# Shaping a nanobody against an integron cassette protein

The target was a putative integron gene cassette protein from bacteria.

Target sequence: MIFAVATDESTLFVFDSIAEAIAYCEGIDVENGGWIFWDDAGAALKAEVLTPAHHGRFAIGGGTYRLIQAPDKPSLVASIDRIRHIDSNPHFATLSAARDHLKNARKASQSGA

Starting nanobody, numbered sequentially along its chain: QLQLVESGGGLVQAGGSLRLSCTASGSARYMGWFRQGPGKEREFVAVIRIGVGITYYVDSVKGRFTISRDNAKNTLYLQMNSLKSEDTAVYYCAARLPGERDFDYWGKGTRVTVSS

Folding the sequences together gives this model.
Amino acid sequence: MIFAVATDESTLFVFDSIAEAIAYCEGIDVENGGWIFWDDAGAALKAEVLTPAHHGRFAIGGGTYRLIQAPDKPSLVASIDRIRHIDSNPHFATLSAARDHLKNARKASQSGA
Amino acid sequence: QLQLVESGGGLVQAGGSLRLSCTASGSARYMGWFRQGPGKEREFVAVIRIGVGITYYVDSVKGRFTISRDNAKNTLYLQMNSLKSEDTAVYYCAARLPGERDFDYWGKGTRVTVSS
């Protein structure tokens, strides 16, 4: 499970997989700072650009990247109170439900390492 | 087959405003406005990421033009304020589908003429 926020609207998105997240959050938008990512424990991820997006007269297209750990960036728990909306998803009906999940995952991560 | 139909073009005096509309027959990942002025190549004007609201503008229209969408009507808008003679062009609505690299779906265009 991957969490993502669209920075323009502060909407939380929840994806079942890295592949789904990358397909929805296109490289051009990622390269322009439109998305912030976390793993299912709320640990920060960052995009490592593999192929730059197209910058021609059509402006929008292309670009590939992978998600890697970003331990120097804030966790989702540290940011979740600033998030205004949650997009419809099969995992969480509300922001409060997502917050409770992250608190429980944080506790499990600390105990299980 | 995605179909795009523009409307709202016309003659307007410099400093005036105009709103363009584009009705789409289906869904897209990005939608936007491109324009082709007399003797010029087609150029990017404004694009919106559908469902997310991320927008991109060419520098010459920033602060004057606003792209927006009515999801219920599947209609894209371009609000053009403080129009200049340099904005005279045929304006095209365009769409890019998920998984595509380029804008491959285009309307027939609507003409905007800005007189001094």

All structures were generated by a model, and the effects on binding were predicted from them rather than measured.

## Hydrophobic contacts in CDR3 and CDR2

The first variant changed Phe103 to Asn in the nanobody's third binding loop, CDR3, and the model expected far weaker binding than for the starting baseline. Phe103 had rested against Ile60 in a target loop. Asn103 could not be placed reliably, so lost hydrophobic contact was only a likely explanation.

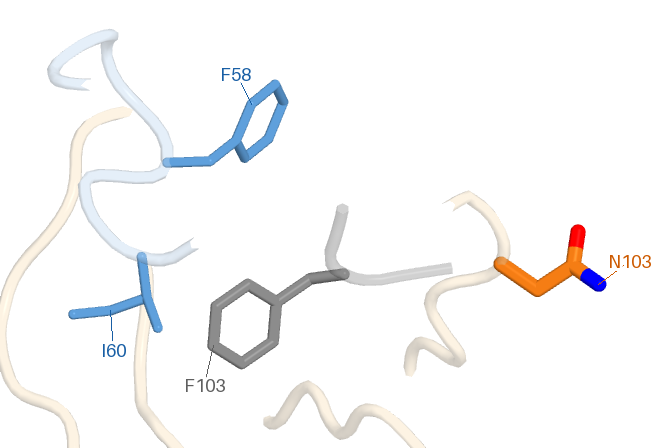
Phe103 to Asn, overlaid on the earlier pose, with the old side chain in gray, the new one in orange and target Phe58 and Ile60 in blue. Dashes in these pictures mark polar contacts in a single prediction; a bond that most other predictions lack is treated as absent in the text.

Val52 to Tyr, in CDR2, was a large predicted setback. Valine had nestled against Ala6 and Trp35 on the target's strands. The tyrosine's position was uncertain, but its ring may have been too bulky for that spot.

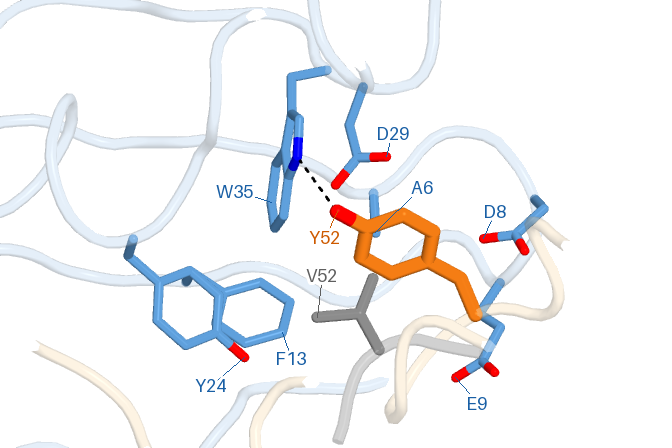
Val52 to Tyr, with target residues including Ala6 and Trp35.

Mutating Phe103 to Ser weakened predicted binding relative to the baseline. The model found no dependable placement for serine. Like asparagine, it was a smaller, polar substitute that probably could not cover target Ile60 as the phenyl ring had.

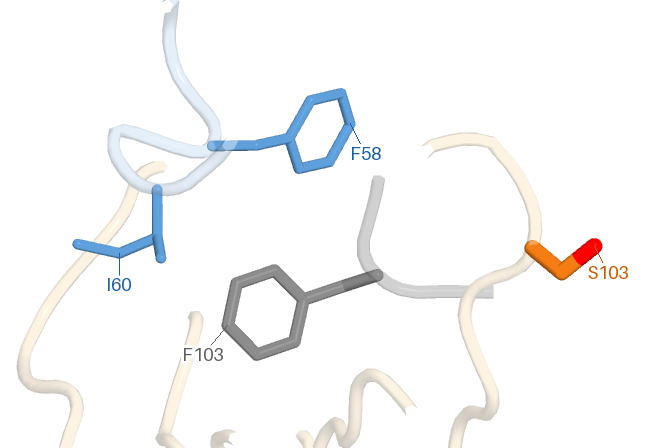
Phe103 to Ser, overlaid on the earlier pose, with target Phe58 and Ile60.

With Gly99 to Tyr in CDR3, the predicted advantage went to the variant. Glycine had made no consistent contact, whereas tyrosine just grazed Ala23 on a target helix. It may have buried a little more surface, though so light a touch hardly explained the gain. Tyr99 joined the baseline.

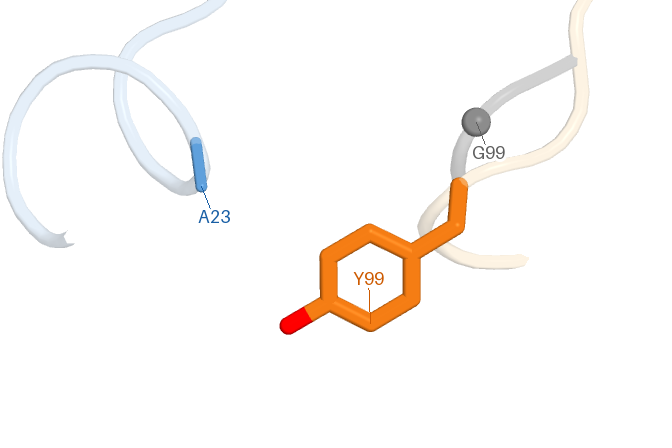
Gly99 to Tyr, with target Ala23.

## CDR2 and the target's strands and acidic residues

The Val52 to Gly mutation badly hurt computed binding. In this baseline, valine lay against target Ala6, Phe13 and Trp35. The variant's pose was unresolved, but removing the side chain presumably left that hydrophobic patch uncovered and may have loosened the loop.

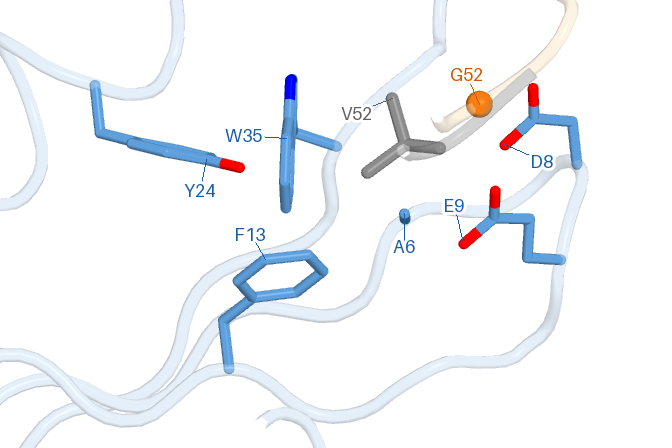
Val52 to Gly, with target residues including Ala6, Phe13 and Trp35.

Given Arg49 to Ala in CDR2, the model expected improved binding. Arginine had formed a salt bridge with target Asp29 and a hydrogen bond to the backbone of target Tyr24; alanine only brushed Asp29.

Elsewhere, binder Gly51 gained backbone-to-backbone hydrogen bonds with target Asp8 and Glu9, and binder Tyr30 gained a hydrogen bond to target Glu26. Binder Arg29 lost its bonds to target Ala23 and Glu26, and binder Tyr56 its bond to the Asp29 backbone. The smaller residue perhaps let CDR2 settle more favorably, outweighing these losses. Ala49 was kept.

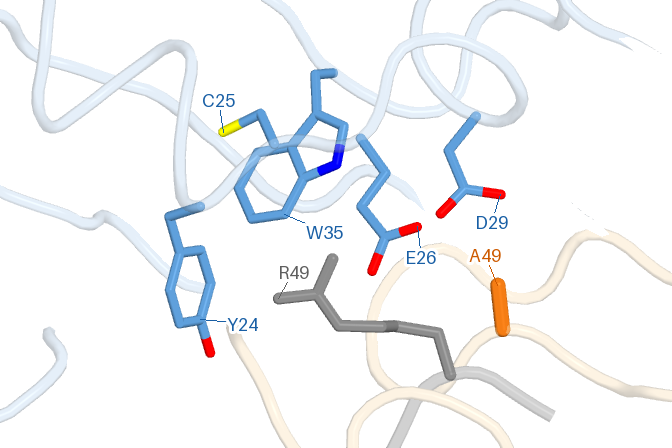
Arg49 to Ala, with target residues including Tyr24, Glu26 and Asp29.

Gly51 to Arg was a predicted improvement. Glycine's backbone bonds to target Asp8 and Glu9 gave way to packing against target Phe13 and a salt bridge with target Asp87. Arginine seemed to suit the site because its long stem could lie against a ring while its charged tip reached an acid. It was carried forward.

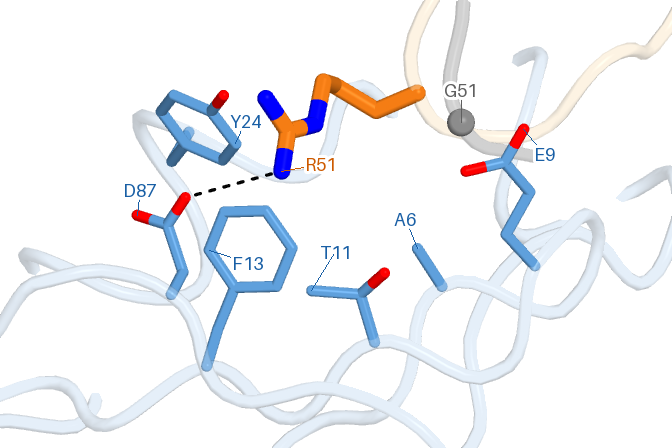
Gly51 to Arg, with target residues including Glu9, Phe13 and Asp87.

Mutating Ala49 to Met greatly weakened modelled binding relative to the baseline. Alanine had scarcely reached target Asp29, and methionine gave no trustworthy pose. Since both arginine and methionine fared worse than alanine, space here was probably limited.

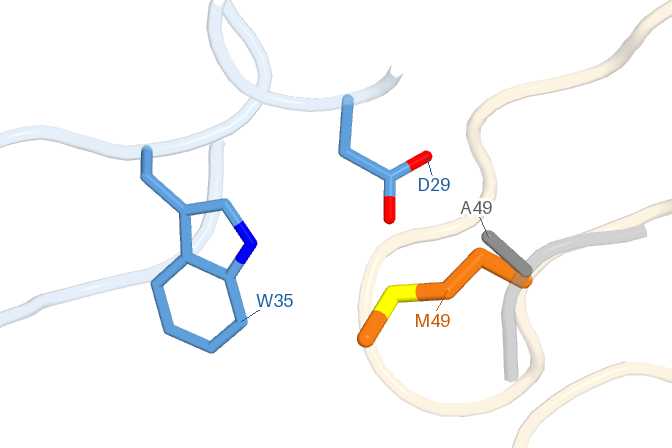
Ala49 to Met, with target Asp29 and Trp35.

With Arg51 to Gln, the predicted advantage stayed with the baseline. Glutamine hydrogen-bonded to target Tyr24 but gave up the contacts with target Phe13 and Asp87. Although binder Arg29 regained its salt bridge to target Glu26, the neutral amide apparently could not replace arginine's reach and charge.

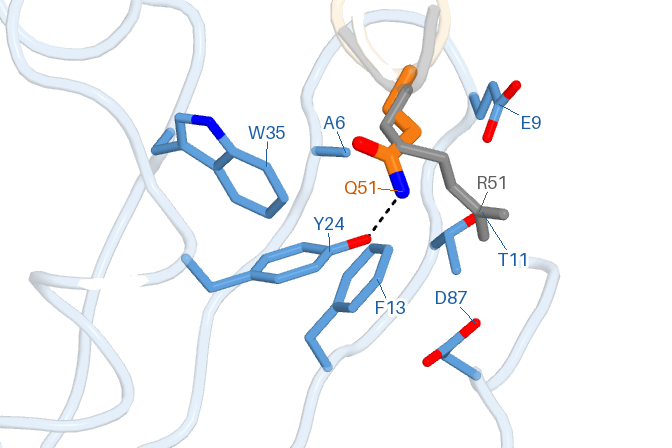
Arg51 to Gln, with target residues including Phe13, Tyr24 and Asp87.

## Along the target's helical surface

The Tyr56 to Leu mutation, at the far end of CDR2, severely hurt predicted binding. Tyrosine had packed against target Ile28, His55 and Ile60 while hydrogen-bonding to Asp29 and the Ile28 backbone. Of these, leucine retained only the packing with Ile28 and His55. A new salt bridge from binder Arg69 to target Asp8 did not compensate.

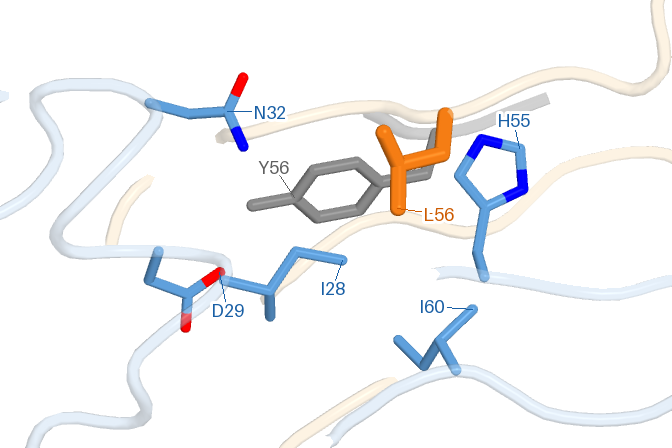
Tyr56 to Leu, with target Ile28, Asp29, Asn32, His55 and Ile60.

Given Tyr56 to His, the model expected sharply diminished binding. Histidine touched target Ile28 and Ile60 but made neither hydrogen bond. The Arg69 bridge appeared again, while binder Glu41 and Glu43 lost contact with target Phe58 and Arg57, respectively. Both replacements suggested that position 56 needed tyrosine's combination of a broad ring and a far-reaching hydroxyl.

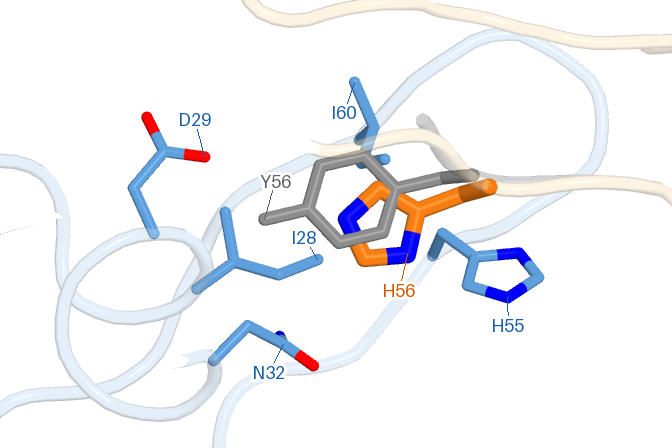
Tyr56 to His, with target Ile28, Asp29, Asn32, His55 and Ile60.

Tyr99 to Arg was a computed setback. By now the tyrosine lay against target Ala23 and Tyr24, whereas arginine only skimmed target Glu20 and Tyr24. Binder Arg51 gained a salt bridge to target Glu9, but poorer coverage of the helix probably mattered more.

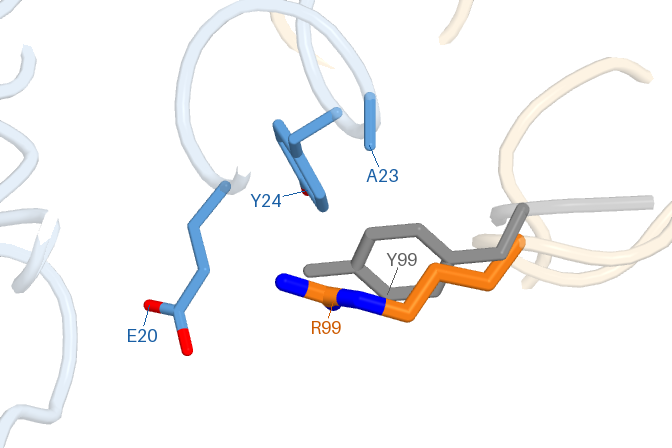
Tyr99 to Arg, with target Glu20, Ala23 and Tyr24.

Mutating Tyr99 to Trp weakened expected binding relative to the baseline. Both side chains rested on target Ala23 and Tyr24, so the contacts did not explain the difference.

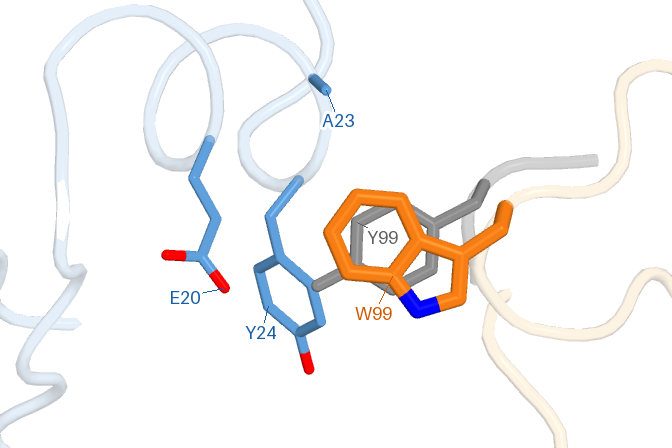
Tyr99 to Trp, with target Glu20, Ala23 and Tyr24.

When Val52 to Tyr was tried on the updated design, the prediction strongly favored the baseline. Valine had fitted against target Ala6, Asp29, Gly34 and Trp35. Tyrosine traded Gly34 for target Tyr24 and added a hydrogen bond to Asp29, but binder Glu41, Glu43 and Ile54 lost their packing with target Phe58, Arg57 and Asn32, respectively. The larger ring may have gained local contacts at the expense of the wider fit.

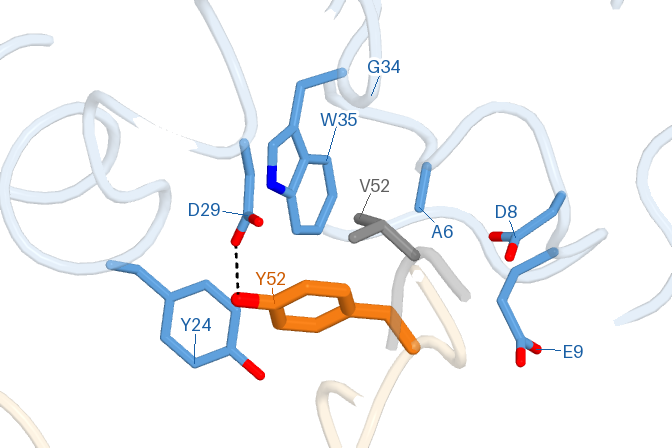
Val52 to Tyr, with target residues including Ala6, Tyr24, Asp29 and Trp35.

## The base of CDR3 and the target's Ile60 loop

The Arg96 to Asn mutation helped predicted binding. Arginine had formed a salt bridge with target Glu26 and a hydrogen bond to the backbone of target Ile60. Asparagine instead sat against Ile60, and the pose shifted.

Binder Arg29 now paired with Glu26 and bonded to the target's Ala23 backbone, and binder Tyr30 reached target Phe58. Binder Glu41 and Glu43 let go of target Phe58 and Arg57. The benefit plausibly came from this reseating, in which Glu26 still had a positive partner. Asn96 entered the baseline.

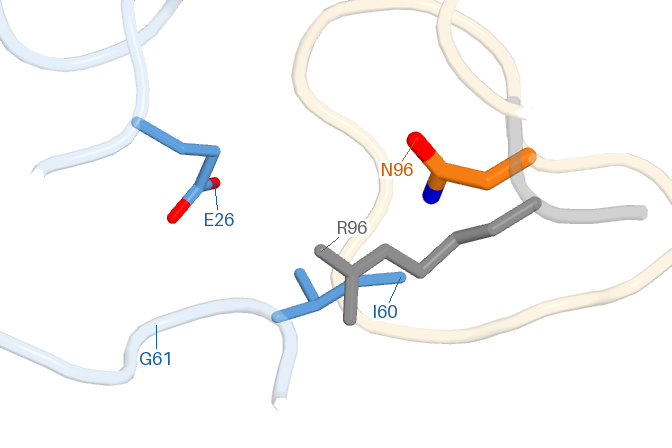
Arg96 to Asn, with target Glu26, Ile60 and Gly61.

Given Asn96 to Leu, the model expected greatly diminished binding. Leucine touched target Ile60 as asparagine had, but binder Phe103 lost its own contact with that residue. Leucine may have crowded out the phenyl ring, whose value the earlier Phe103 variants had suggested.

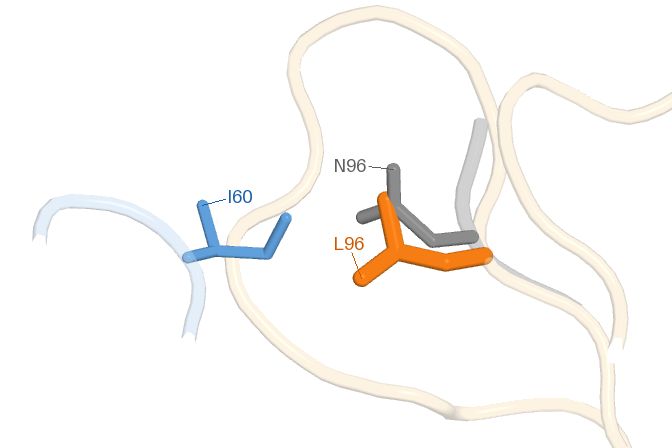
Asn96 to Leu, with target Ile60.

## The whole interface

The best design combined Arg49 to Ala, Gly51 to Arg, Arg96 to Asn and Gly99 to Tyr. It was predicted to bind far better than the starting nanobody, and its interface was modelled with confidence.

Final sequence: QLQLVESGGGLVQAGGSLRLSCTASGSARYMGWFRQGPGKEREFVAVIAIRVGITYYVDSVKGRFTISRDNAKNTLYLQMNSLKSEDTAVYYCAANLPYERDFDYWGKGTRVTVSS

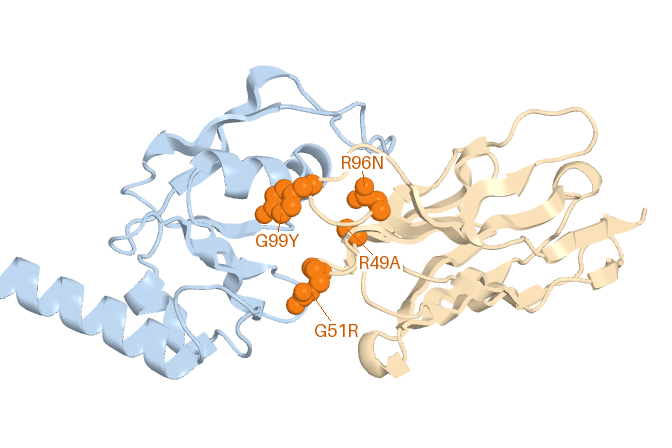
The final complex, with the target in pale blue, the binder in pale orange and the side chains that differ from the start as orange spheres.

The predictions favored a binder with closely fitted hydrophobic contacts: a compact Val52 against target Ala6 and Trp35, Phe103 against target Phe58 and Ile60, and Tyr99 along the target helix at Ala23 and Tyr24. They also favored partners for the target's acids, notably binder Arg51 for Asp87 and binder Tyr56 for Asp29. Binder Arg29, Tyr30 and Arg69 engaged target Glu26, Asp29 and Asp8, respectively, although no variant tested them.

At binder positions 49 and 96, the predictions preferred a small alanine and a modest polar asparagine, even over salt-bridging arginines. They argued against long side chains at 49, leucine at 96, glycine or tyrosine at 52, small polar residues at 103, arginine or tryptophan at 99, and giving up the charge at 51 or the hydrogen-bonding tyrosine at 56.